The target is the FKBP-type PPIase domain of trigger factor from Psychromonas ingrahamii.

Target sequence: DDQVTLDFEGSIDGEVFEGGKAEGFDIVLGSGKMIPGFEAGIVGHAAGSEFTIDVNFPEDYHAEQLKGKAVQFAIKLTKVEEQILP

Starting nanobody, numbered sequentially along the chain: QVQLVESGGALVQPGGSLRLSCAASGFRDHFSDWRWYRQAPGKEREWVAGIEAYDGRTSYEDSVKGRFTISRDDARNTVYLQMNSLKPEDTAVYYCAKHNLLYRDDEPNYWGQGTQVTVSS

Computed backbone of the complex, before any changes:
């Protein structure tokens, strides 16, 4: 429902990997388009908060390097914007 | 928001070379694959080349293998397409695209506006 802007940094088994981070990433919560654990893990957090979520990628995920991986995302939620719905 | 801007398209003679660039603006997103597509007049848009986010592994459509090289500069948030031995059949609008790996579908999330490449004598 809400559009959020966030920074994230992914790690596997405590090791940050180069391709696992983004800054200023915009998403719409509740869209259902993203991997299930990612959206769910952000719900309920306020703008300005920092937290970690754990996401388990399916064994059959389209990205080969992520198949069956458990990834920790360190999140900095920088903006929350309420969407106006029809 | 990621905005992608392609540049480098031009008119070139057969056998010539061009280097296309695509810069992402506004923020950094390293958790995405970069891809190039092209659309010739009267045809559907087709995939040309890709470079994977993690290991930098590249892939190419058969008709461009050995002639085109995709590369990236993560510090500049930019992807390139080096096109050598150009043929009239390569004439098209070339689009860069990004696909963020958090999305379940394997379809690009962001598209550029395109840059025209014309190969003609």
């Amino acid at each position: 429902d809400d559009q959020v802007t966030l920074d994230f940094e992914g790690s596997i088994d405590g090791e940050v990997f180069e391709g696992g981070k983004a800054e200023g990433f915009d998403i719409v919560l509740g869209s259902g388009k993203m991997i299930p654990g990612f959206e769910a893990g952000i719900v309920g957090h306020a703008a300005g908060s920092e937290f970690t979520i754990d996401v388990n990628f399916p064994e059959d995920y389209h990205a080969e390097q992520l198949k069956g991986k458990a990834v920790q995302f360190a999140i900095k939620l920088t903006k929350v914007e309420e969407q106006i719905l029809p | 928001q990621v905005q992608l801007v392609e540049s480098g398209g031009a008119l070139v003679q057969p056998g010539g070379s061009l280097r296309l660039s695509c810069a992402a603006s506004g923020f950094r997103d390293h958790f995405s694959d970069w891809r190039w597509y092209r659309q010739a007049p009267g045809k559907e848009r087709e995939w040309v080349a890709g470079i994977e986010a993690y290991d930098g592994r590249t892939s190419y459509e058969d008709s461009v293998k050995g002639r085109f090289t995709i590369s990236r500069d993560d510090a500049r948030n930019t992807v390139y397409l080096q096109m050598n031995s150009l043929k009239p059949e390569d004439t098209a609008v070339y689009y860069c695209a990004k696909h963020n790996l958090l999305y379940r579908d394997d379809e690009p999330n962001y598209w550029g506006q395109g840059t025209q490449v014309t190969v003609s004598s």

All structures and binding outcomes here are computed predictions, not experimental measurements.

## Round 1: Y103→F and D105→N

Modelling Y103→F and D105→N in CDR3 appeared to leave binding unaffected. Phenylalanine lay against target K33 and M34 as tyrosine had, although a backbone hydrogen bond to target H62 disappeared. Residue 105 only grazed that histidine either way. The tyrosine hydroxyl seemed dispensable, and the starting design remained the incumbent.

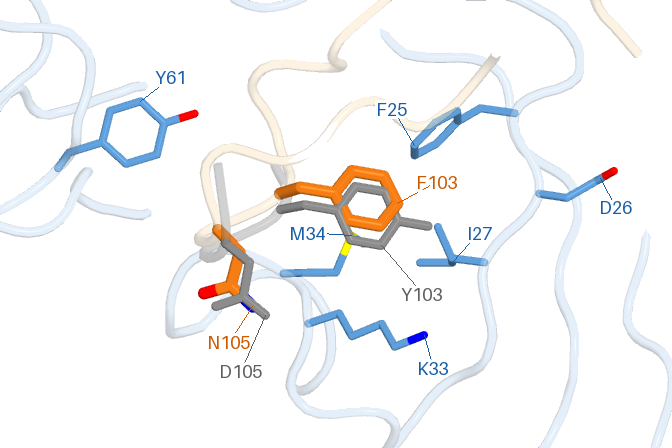
Y103→F and D105→N near target K33, M34 and Y61, with old side chains gray, new ones orange and target residues blue. Here and below, any dashes link polar atoms that lie close in one sampled model; the description keeps to bonds found in a majority of the models.

## Round 2: N100→S and R104→G

The variant with N100→S and R104→G, modelled on the target, seemed no different as a binder. Serine still met target F25. Glycine gave up arginine's packing along target K33 to P36 but kept the main-chain hydrogen bond with K33, suggesting that the backbone mattered most at 104.

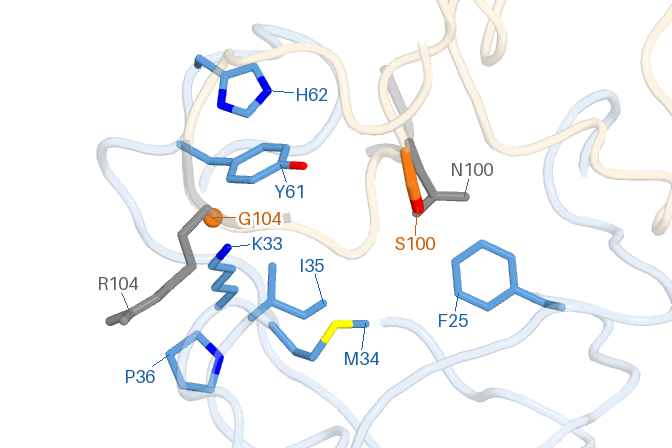
N100→S and R104→G with target F25, K33, M34, I35 and P36.

## Round 3: H30→S and Y103→R

With H30→S and Y103→R, predicted binding was on par with the incumbent's. Serine added a hydrogen bond to the backbone of target K21. Arginine lost the ring's packing and put a positive charge beside target K33, so gains and losses may have cancelled.

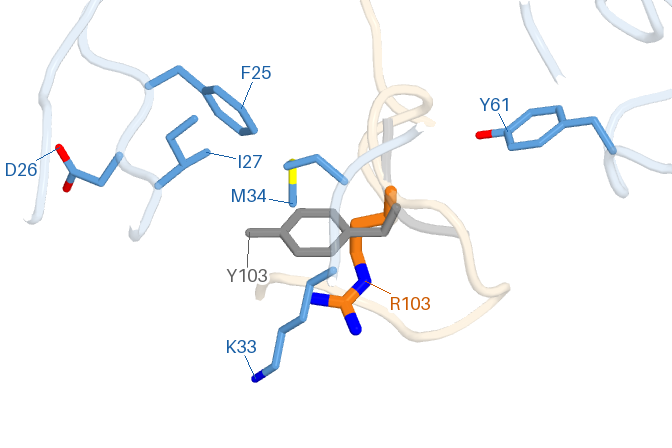
Y103→R with target F25, K33, M34 and Y61.

## Round 4: R28→K

After R28→K in CDR1, the computed strength of binding persisted. Both residues hydrogen-bonded to target E23 backbone to backbone, an interaction that presumably asked little of the side chain.

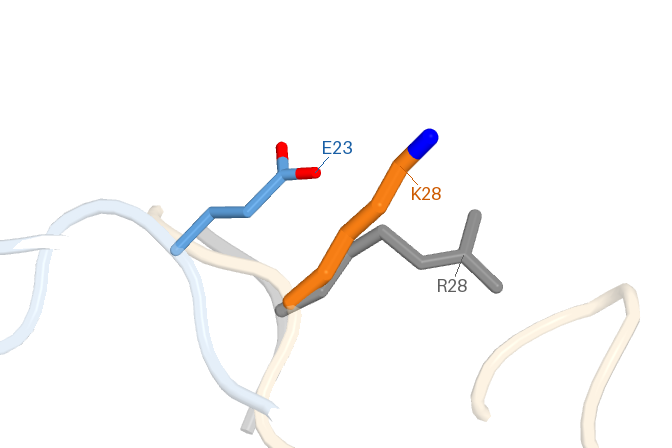
R28→K beside target E23.

## Round 5: L101→W and R104→W

When L101→W and R104→W were modelled, the complex was destabilized. Leucine had rested on target L66, and arginine along target K33 to P36. The variant could not be placed reliably, so crowding by two bulky indoles was only a guess.

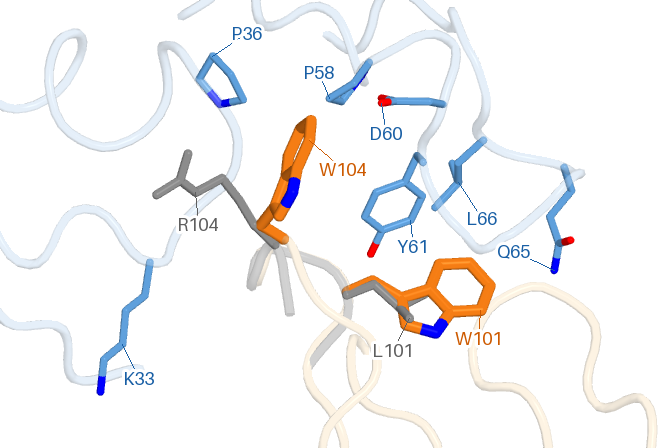
L101→W and R104→W with target K33, P36, Y61 and L66.

## Round 6: H30→R and L101→P

Given H30→R and L101→P, the variant was expected to equal the incumbent in binding. Arginine preserved histidine's contacts with target G19 and K21. Proline still touched target L66 and kept the backbone hydrogen bond to target Y61, so CDR3 apparently accommodated its ring.

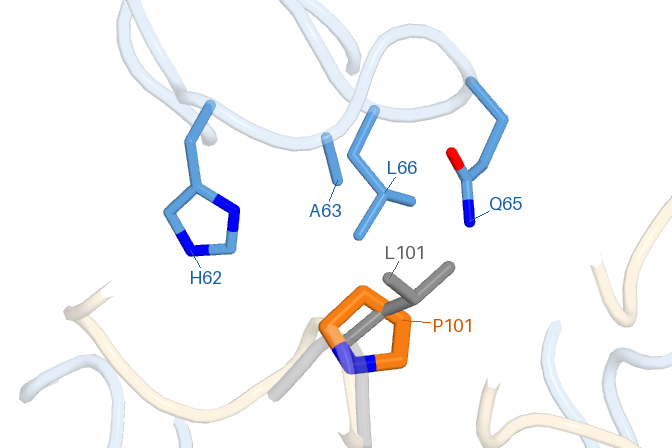
L101→P with target H62, A63, Q65 and L66.

## Round 7: H30→Q

The mutation modelled here was H30→Q, and it appeared to enhance binding. Like histidine, glutamine sat against target G19 and paired its backbone with target K21. Next door, binder F31 gained a main-chain hydrogen bond with target G19. That bond had also appeared in neutral variants, so it could not fully explain the gain. This variant became the incumbent.

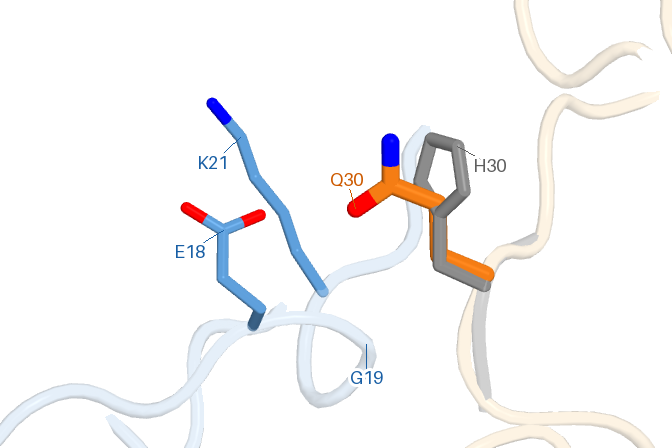
H30→Q with target E18, G19 and K21.

## Round 8: Y54→L and D105→H

Carrying Y54→L and D105→H, the modelled nanobody was seemingly a stronger binder. In CDR2, tyrosine had touched target F17 and Q65. Leucine reached target G19 and L66 as well, perhaps because a branched aliphatic group fitted this partly hydrophobic patch better. Residue 105 still only brushed target H62, but the two contributions were not separated. Both mutations were carried forward.

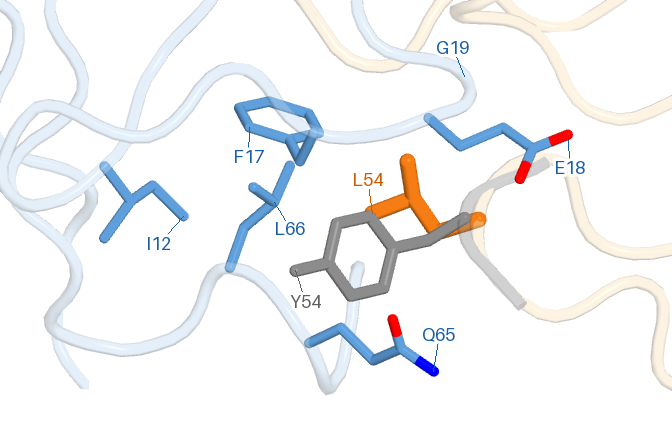
Y54→L with target F17, G19, Q65 and L66.

## Round 9: F31→T and H99→Y

For F31→T with H99→Y, binding was predicted to be far weaker than the incumbent's. Phenylalanine had nestled among target F8, F17, L66 and F73, and of these threonine reached only F8. Tyrosine added a hydrogen bond to target H62, which probably could not make up for vacating that hydrophobic cluster.

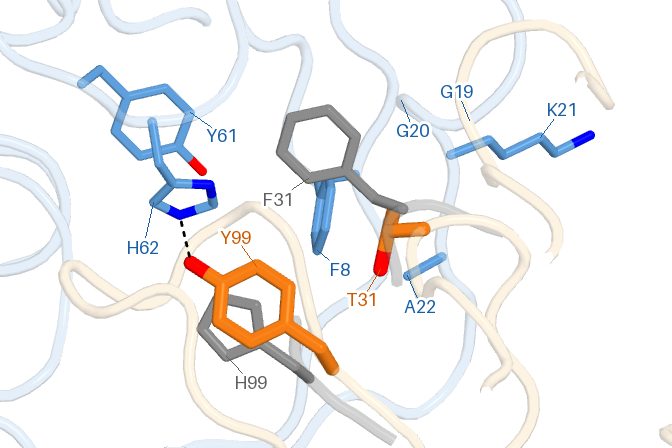
F31→T and H99→Y with target F8, G19, G20 and H62.

## Round 10: D55→S and L102→D

With D55→S and L102→D, computed binding strength shrank sharply. Binder D55 had hydrogen-bonded to target Q65, while leucine had sat among target F8, M34, F38 and F73. No trustworthy pose emerged, but the cost of burying a carboxylate in that nonpolar pocket seemed the likeliest cause.

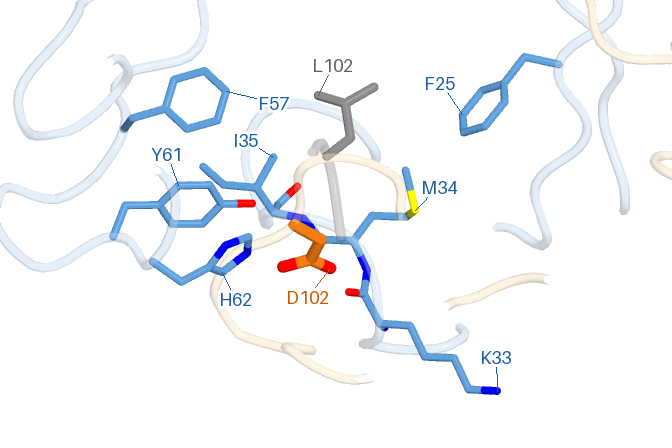
L102→D laid onto the earlier design's pose, with target F25, M34, I35 and F57.

## Round 11: D55→S and Y110→R

When D55→S and Y110→R were modelled, the complex was greatly stabilized. Serine stayed against target Q65 without aspartate's hydrogen bond. Arginine, like tyrosine, only skimmed the target near D26, while binder Q30 and Y103 gained packing on target K21 and F25, respectively.

Removing a negative charge and adding a positive one may have suited this acidic target, though the contacts hardly explained so large a gain. Both mutations entered the incumbent.

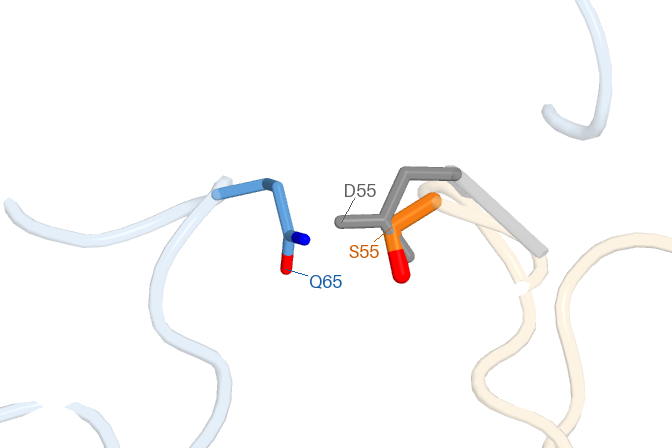
D55→S beside target Q65.

## Round 12: D29→N and N100→V

Given D29→N and N100→V, binding was expected to fall short of the incumbent's. The two positions still met target A22 and F25, respectively. Binder Y103 lost its backbone hydrogen bond to target H62, but other contacts formed, leaving the decline without a clear explanation.

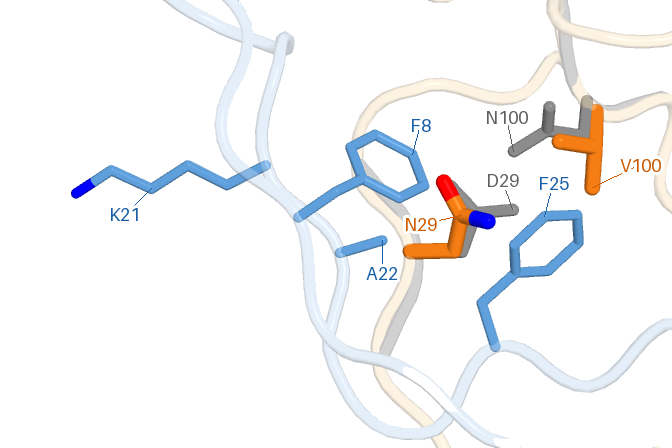
D29→N and N100→V with target F8, K21, A22 and F25.

## Round 13: E52→L and N100→Y

Modelling E52→L with N100→Y appeared to impair binding severely. Position 52 made little contact before or after. Tyrosine remained on target F25, but binder Y103 lost its hold on that ring, and binder R104 came off target M34. A bulky residue at 100 may have displaced its CDR3 neighbours.

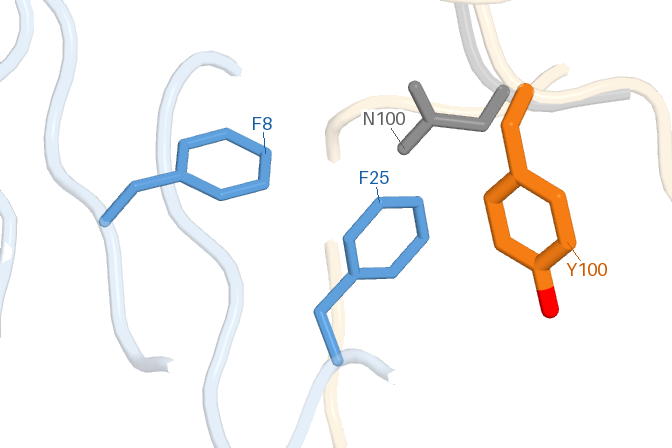
N100→Y with target F8 and F25.

## Round 14: S55→G and H99→E

The variant with S55→G and H99→E, modelled in the complex, seemed a weaker binder. Glycine lost serine's contact with target Q65, and glutamate scarcely reached target H62, where histidine had packed. Either loss could have mattered, as could the extra negative charge.

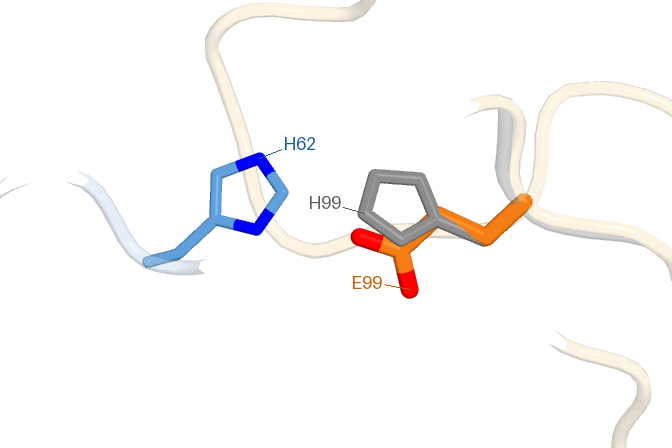
H99→E beside target H62.

## Round 15: L101→W and L102→T

For L101→W with L102→T, predicted binding matched the incumbent's, and neither mutation was kept. Tryptophan extended beyond target L66 to A63 and Q65, while binder L54 lost contact with target Q65 and L66. Threonine lost target M34 but retained the pocket's three phenylalanines. Tolerance of tryptophan here suggested that the trouble in round 5 lay with R104→W or that particular pairing.

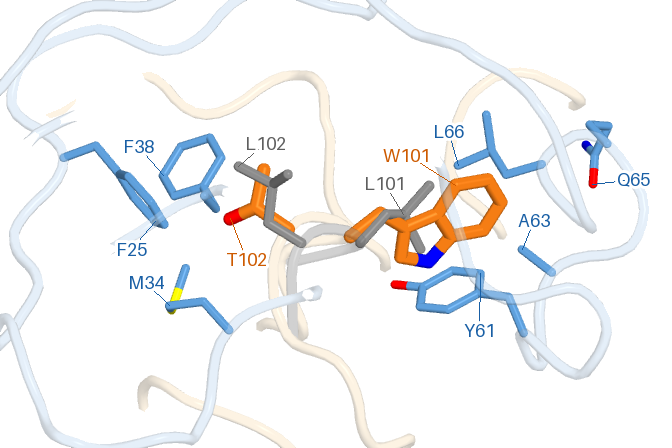
L101→W and L102→T with target M34, F38, A63, Q65 and L66.

## Round 16: Y103→I and R110→S

After Y103→I and R110→S, computed binding strength fell steeply. Isoleucine kept the backbone hydrogen bonds and contact with target M34, but no longer reached target F25 or K33. Serine removed the positive charge near target D26. Lost reach at 103 and lost attraction at 110 were both plausible causes.

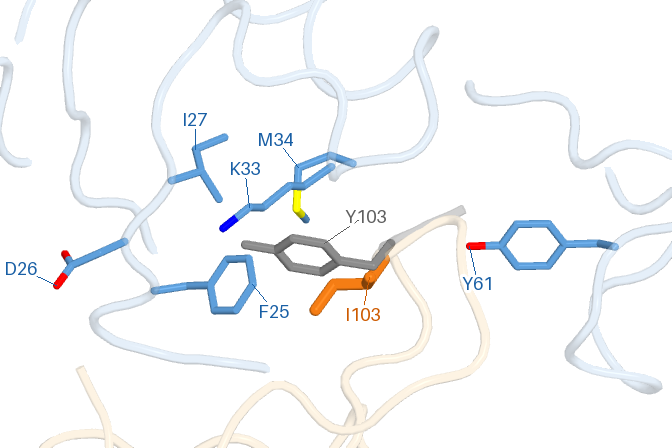
Y103→I with target F25, K33, M34 and Y61.

## The final design

The best design was the incumbent from round 11, carrying H30→Q, Y54→L, D55→S, D105→H and Y110→R. It was predicted to bind far better than the start, with a confidently modelled interface.

Final sequence: QVQLVESGGALVQPGGSLRLSCAASGFRDQFSDWRWYRQAPGKEREWVAGIEALSGRTSYEDSVKGRFTISRDDARNTVYLQMNSLKPEDTAVYYCAKHNLLYRHDEPNRWGQGTQVTVSS

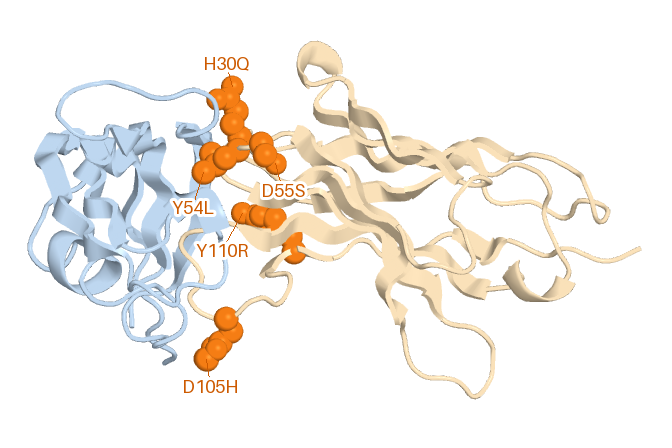
The whole final complex, with the target pale blue, the binder pale orange and side chains that differ from the start as orange spheres.

## What the target wants from a binder

The predictions favored two hydrophobic anchors, binder F31 and L102, set among the target's phenylalanines. An aromatic ring appeared to suit 31, whereas 102 accepted the smaller, uncharged threonine, at least beside tryptophan at 101.

Around these anchors, binder positions 28, 30, 31 and 101 to 104 made backbone hydrogen bonds, and several tolerated quite different side chains. Position 103 seemed to need reach, since tyrosine, phenylalanine and arginine all served. At the rim, the models favored glutamine at 30, the only gain traced to a single mutation. They also favored leucine at 54 paired with histidine at 105, and serine at 55 paired with arginine at 110. Position 100 appeared best kept small and polar.

The predictions argued against a small polar residue at 31, acidic residues at 99 or 102, tyrosine or valine at 100, tryptophan at 104, and shortening 103 while removing the charge at 110. Each of these warnings came from a double mutation and remains an inference.